# Replacements in a minibinder against a VapC toxin

The target is a type II toxin-antitoxin system VapC family toxin from Deinococcus.

Target sequence: MSNLVIVDSDVWSEGFRKVQGEPTPHLLMLRQLVTEGRVQMLGCIRQEVLQGLKSAATFERIRDQLQAFPDVALTERDYERAAKFFNLCRSKGIQGSSTDFLICASSVSYGLPVLTKDKDFDLYAQHLPLQLVKV

Starting binder sequence: MSEKRLKKKIKALEYLLAKENGYKEASFRADKDRNRVIIIFFKDNYINIKLIKFKDEEELEEFLEKMIEIGEKALKELEQ

The predicted pose of the binder on its target:
Amino acid sequence: MSNLVIVDSDVWSEGFRKVQGEPTPHLLMLRQLVTEGRVQMLGCIRQEVLQGLKSAATFERIRDQLQAFPDVALTERDYERAAKFFNLCRSKGIQGSSTDFLICASSVSYGLPVLTKDKDFDLYAQHLPLQLVKV
Amino acid sequence: MSEKRLKKKIKALEYLLAKENGYKEASFRADKDRNRVIIIFFKDNYINIKLIKFKDEEELEEFLEKMIEIGEKALKELEQ
Repeated sequence: MSNLVIVDSDVWSEGFRKVQGEPTPHLLMLRQLVTEGRVQMLGCIRQEVLQGLKSAATFERIRDQLQAFPDVALTERDYERAAKFFNLCRSKGIQGSSTDFLICASSVSYGLPVLTKDKDFDLYAQHLPLQLVKV
Repeated sequence: MSEKRLKKKIKALEYLLAKENGYKEASFRADKDRNRVIIIFFKDNYINIKLIKFKDEEELEEFLEKMIEIGEKALKELEQ
């Protein structure tokens, strides 16, 4: 049984910012997961982290760090599942991004929980067989 | 007992790595399947990840032996 965790981009972005203050419980969990080798990266999360960076130098620096965490490949079925999840949630009045539902589909397909700061995932979990890390 | 001592050597190595590089904490992990070492540095809410790639398993093993020796030396100093 895998003990890997999918970590959403908002947690990664907190860990890469040089800001003053106490780390959130989410960042503390990320620190534990990276120490234990329990991070599962997804291509869409990698993209979301990197596309938010404005300078080429920062992009390269963060990209090099993220190379420590290989992606898992998604299949045609995974993308179809993401679309089904998107449509299901929309039918319940819950809007989310395409990336959110790729994360949900990946979580379900591989049986991996998601660590995220985004409260919208609580809403998704009401209708999807999604597991969330409690911090 | 050998496994317990190894964990202590790694913890001592991690302490030394953090101090020498100006961080509060460090984590040292080998990814033998990919012939890589991953060092994660922590300071407050900032993380910095250093990835070291090796050509083959032999180079990785040589590096790990050297790091364990450094950890043993650091551990003996902490035990003083």

All structures and outcomes here are computed predictions, untested by experiment.

## 1. R36Q

What does R36Q do in the binder's second strand?

The predicted effect is neutral. R36 hydrogen-bonds to the backbone of target Q67 and A68, whereas the shorter glutamine only grazes A68. Binder K53 also loses its bond to Q67, so these bonds appear dispensable. The starting sequence remains the working design.

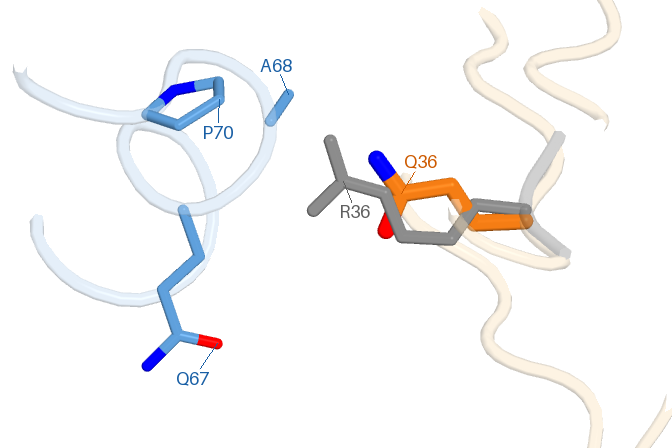
R36Q near target Q67, A68 and P70, with the old side chain gray, the new one orange and target residues blue. Each close-up shows one of several predicted models, with close polar atoms joined by dashes; only those that persist from model to model count as bonds in the text.

## 2. I38F

How does I38F, on the same strand, fare?

Its predicted effect is negative. Phenylalanine adds target Q67 to the isoleucine's contact with A68, but binder L51 loses A68. The ring may crowd its neighbor, and I38 stays.

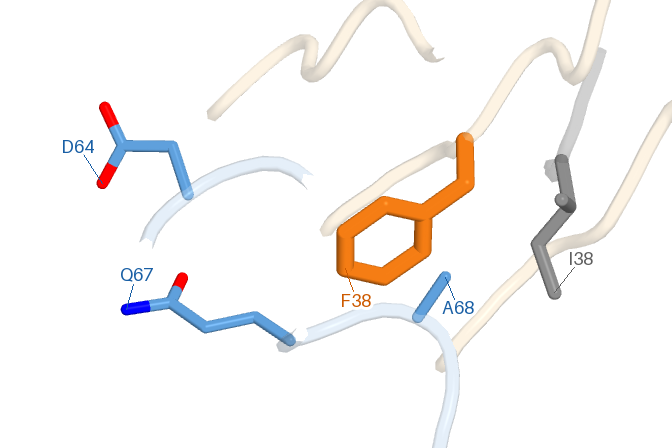
I38F with target D64, Q67 and A68.

## 3. R29F+N45A

What follows from R29F in the first strand together with N45A in a loop?

Together they have a neutral predicted effect. F29 extends the arginine's contact with target G37 to T35 and E36. A45 still touches target P23 but loses the hydrogen bond to V19's backbone. Elsewhere, binder S27 gains bonds to target R31 and T35, while binder K53 loses its bond to Q67. The replacements could be individually harmless or cancel out, and neither is kept.

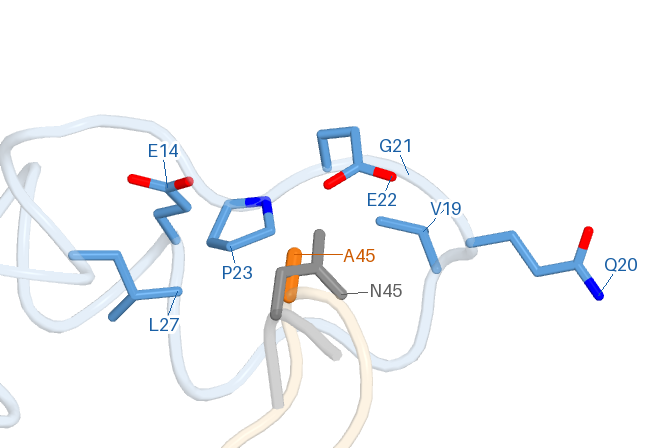
N45A with target V19, G21, P23 and L27.

## 4. I49Q

What happens with I49Q in the third strand?

The predicted effect is strongly negative. I49 rests against target Q65 and F69 and hydrogen-bonds to Q65 through its own backbone. The discarded mutant cannot be placed reliably on the target, which suggests that a polar amide is a poor substitute beside F69's ring.

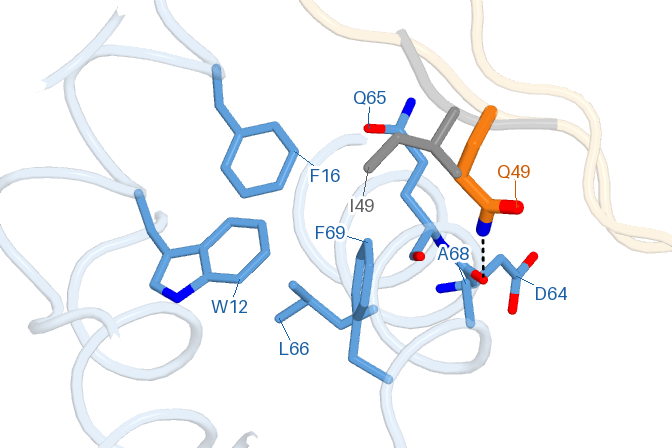
I49Q with target F16, Q65 and F69.

## 5. I47T

And I47T, two positions earlier?

This mutant has a negative predicted effect and is dropped. Threonine preserves the backbone hydrogen bond with target G15 but loses isoleucine's packing against L30 and R31. The salt bridge from binder E25 to R31 also disappears. A smaller, more polar side chain probably covers this patch too poorly.

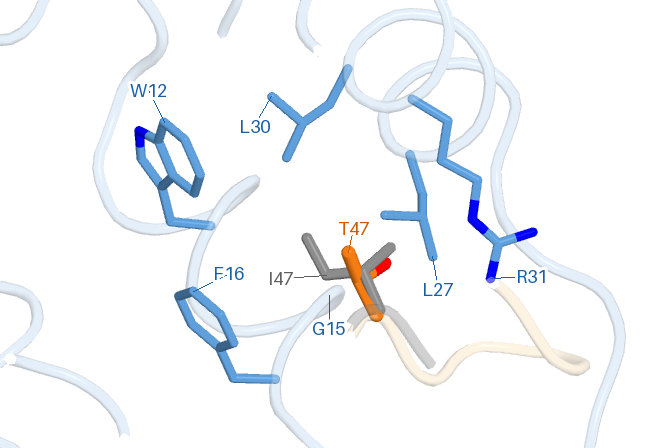
I47T with target G15, L30 and R31.

## 6. E25D+R36Y

How do E25D and R36Y act together in the first two strands?

The predicted effect is neutral, leaving the working design unchanged. Aspartate, though shorter, keeps the salt bridge to target R31. Y36 makes no lasting target contact, again suggesting that the arginine's bonds are expendable.

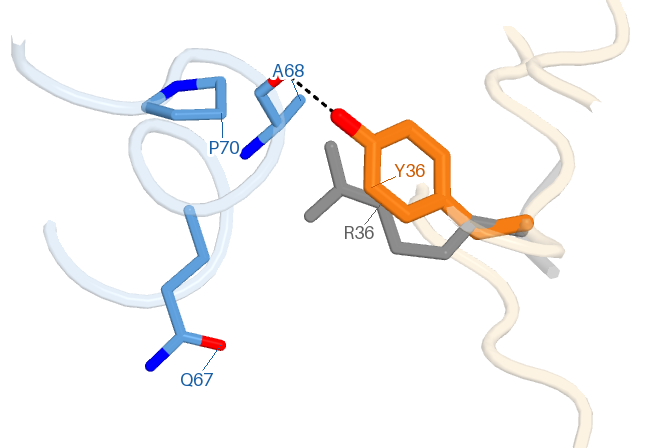
R36Y with target Q67, A68 and P70.

## 7. R36S+N48F

What comes of combining R36S with N48F in the third strand?

The predicted effect is positive, and this mutant becomes the working design. F48 lies against target Q65, which asparagine only brushed. S36 has no stable target contact, but binder R34 takes over the hydrogen bonds to the backbone of Q67 and A68, while binder K53 loses its bond to Q67. Broader packing or the rearranged bonds could be responsible, since neither replacement is tested alone.

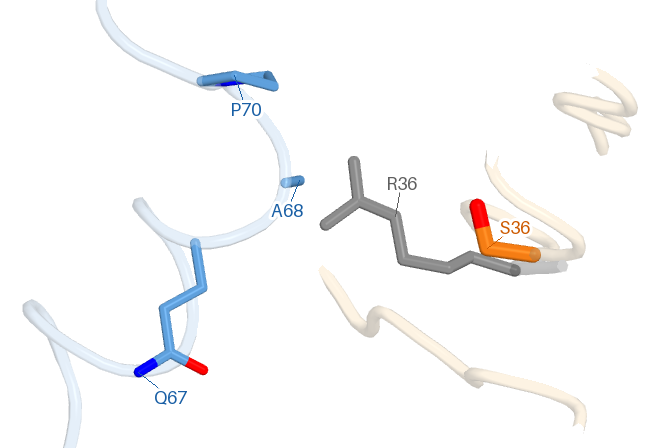
R36S with target Q67, A68 and P70.

## 8. R29F

What does R29F do by itself?

Alone, it has a negative predicted effect. The ring lies on target V34 and T35, where arginine touched G37. Binder I47 also shifts from target L27 and L30 toward F16, so the cost may involve a wider change in fit. R29 stays.

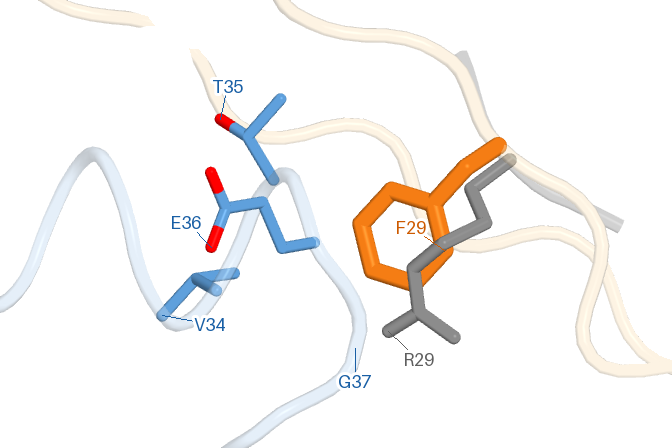
R29F with target V34, T35 and G37.

## 9. I49H

How does histidine perform in I49H?

The predicted effect is severely negative, and I49 is retained. No reliable binding arrangement emerges. Histidine is flat and polar, and like glutamine it seems unable to reproduce isoleucine's nonpolar fit against target Q65 and F69.

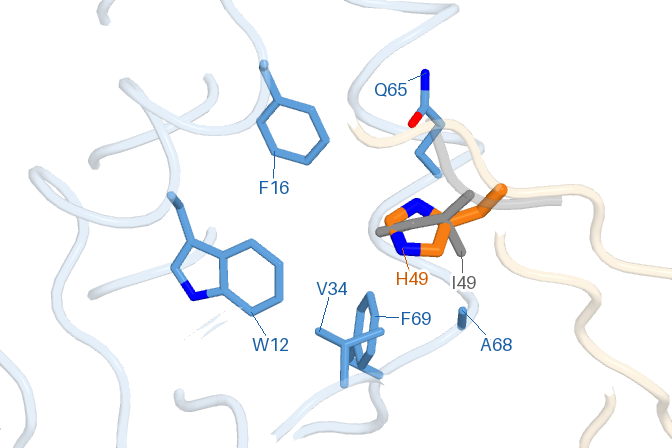
I49H with target V34, Q65 and F69.

## 10. N45L

What is the result of N45L in the loop before the third strand?

The mutant is set aside because its predicted effect is negative. Leucine touches target Q20, E22 and L27 as well as P23, but cannot make asparagine's hydrogen bond to V19's backbone. Either that loss or awkward nonpolar bulk against the target's loop might outweigh the added contacts.

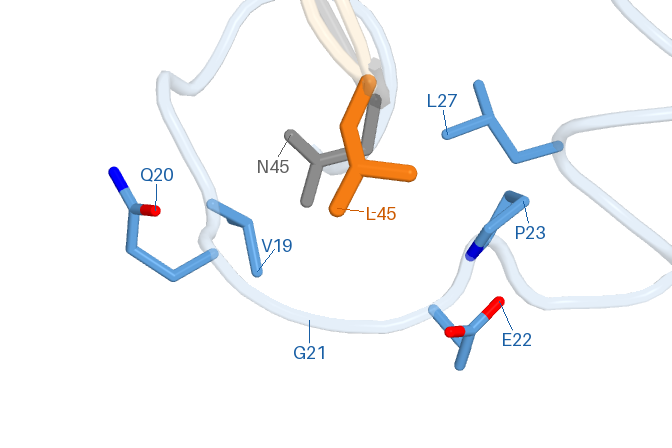
N45L with target Q20, E22, P23 and L27.

## 11. R34D+I49N

How does the loop replacement R34D fare alongside I49N?

The pair's predicted effect is strongly negative, so neither is kept. The mutant has no trustworthy placement. Aspartate cannot donate R34's hydrogen bonds to the backbone of target Q67 and A68, and asparagine brings another polar group to the site beside F69. Earlier results at binder position 49 make I49N a likely culprit, but R34D's share is unknown.

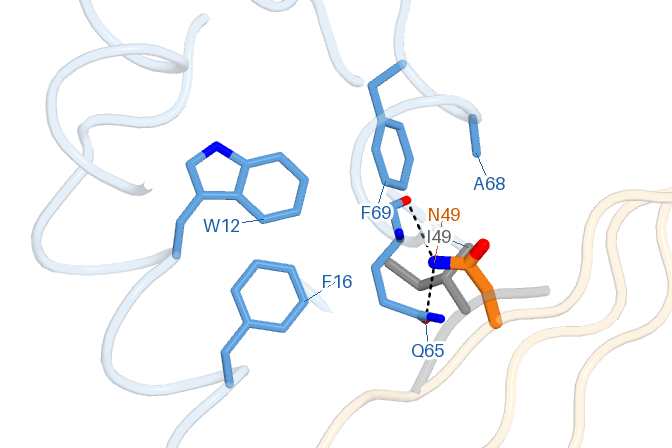
I49N with target F16, Q65 and F69.

## 12. I40Q

What does I40Q change in the second strand?

Here the predicted effect is positive, and Q40 joins the working design. Isoleucine only packed against target V34. Glutamine keeps that contact, leans on R31, and hydrogen-bonds to T35 and R31's backbone. Binder S27 and R29 also gain bonds to T35, although binder I47 loses target L27 and L30. The amide probably helps because this stretch of helix offers it polar partners.

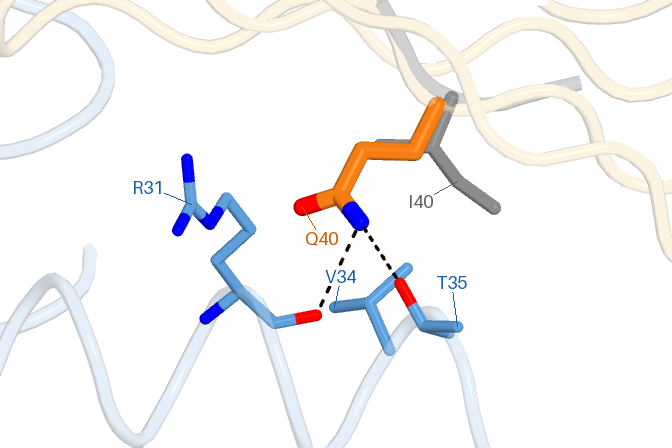
I40Q with target R31, V34 and T35.

## 13. L51P

What happens when L51P puts proline in the third strand?

The predicted effect is neutral, and L51 stays. Proline often disrupts strands, yet here it touches target Q67 and A68 just as leucine does, which may explain the tolerance. Binder R34 loses its bond to A68's backbone at no evident cost.

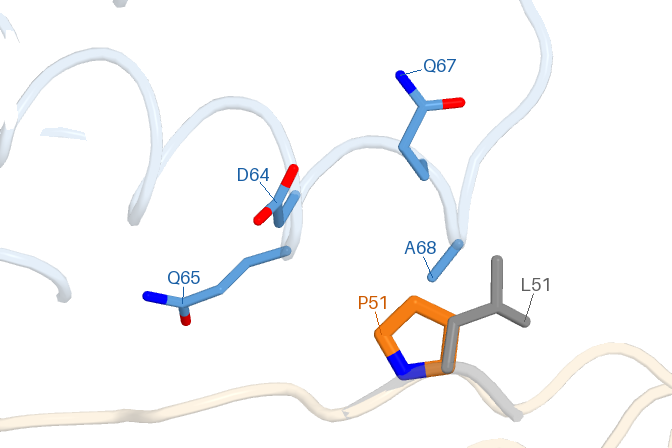
L51P with target Q65, Q67 and A68.

## 14. N45A

How does N45A behave on its own?

A positive predicted effect brings it into the working design. Alanine keeps target P23 but gives up the packing and hydrogen bond with V19. Binder I47 regains target L27 and L30 while easing off G15 and F16. A small side chain may let this region settle better, which would make bulk the likelier problem with N45L.

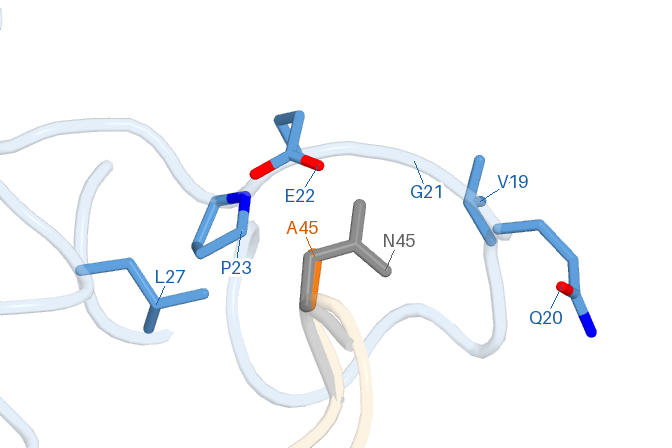
N45A with target V19, P23 and L27.

## 15. R29F

What does R29F do with Q40 and A45 in place?

The predicted effect is negative, and the mutant is dropped. R29 now hydrogen-bonds to the backbone of target V34 and T35, which phenylalanine cannot do as it rests on E36 and G37. Binder I47 again leaves target L27 and L30, and binder I49 loses V34. In hindsight, R29F may have masked a benefit from N45A in the third mutant.

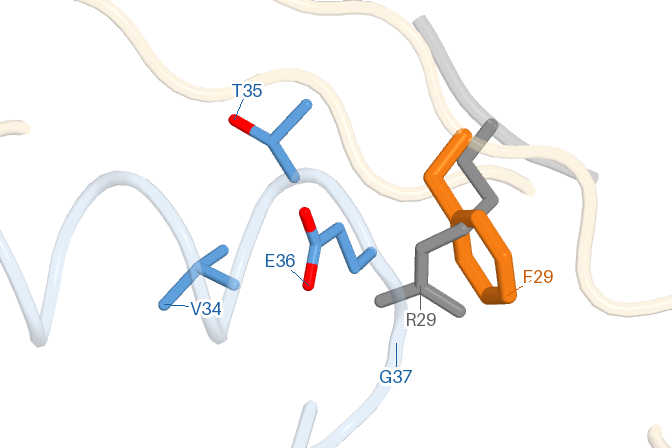
R29F with target V34, T35, E36 and G37.

## 16. Y23F+R29F

What if the loop replacement Y23F accompanies R29F?

This combination has a negative predicted effect and is not kept. Neither residue at binder position 23 contacts the target consistently. F29 again forfeits the arginine's backbone bonds, and binder F42 loses target P23, L27 and L28, although binder A45 gains a backbone bond with G21. R29F alone could account for the decline.

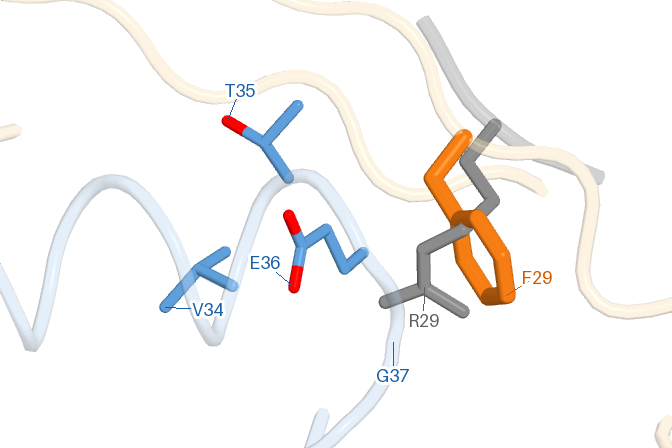
R29F with target V34, T35, E36 and G37.

## The resulting design

The best design carries R36S+I40Q+N45A+N48F. Its predicted effect relative to the start is strongly positive, and its interface is modelled with confidence.

Final binder sequence: MSEKRLKKKIKALEYLLAKENGYKEASFRADKDRNSVIIQFFKDAYIFIKLIKFKDEEELEEFLEKMIEIGEKALKELEQ

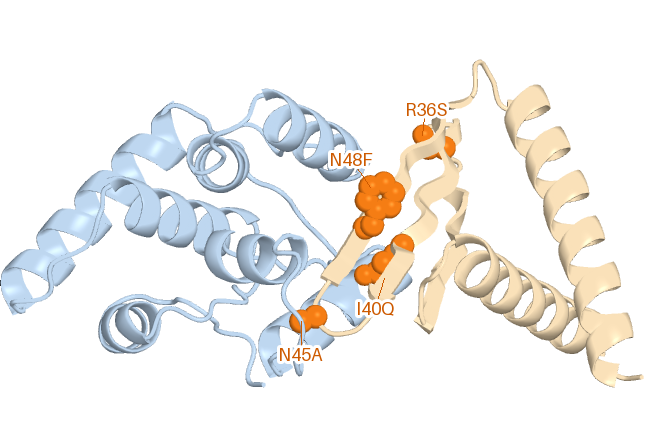
The final complex, with the target pale blue, the binder pale orange and side chains that differ from the start as orange spheres.

## What this target wants

The predictions favor nonpolar side chains at binder positions 47 and 49. I47 covers target L27 and L30, I49 covers V34 and F69, and their backbones bond to G15 and Q65. Polar replacements fare poorly at both, especially 49. Binder F42 and Y46 add packing, though neither is varied, and F48 against target Q65 is favored in combination with S36.

Around target R31 to T35, the predictions favor polar partners: glutamine at binder position 40, arginine at 29, and an acidic residue at 25 to pair with R31. Position 45 does best with a small alanine, while 36 tolerates varied side chains and 51 accepts proline.

Extra bulk is best avoided at binder positions 38 and 45, as is phenylalanine at 29, since touching more target residues does not by itself improve predicted binding.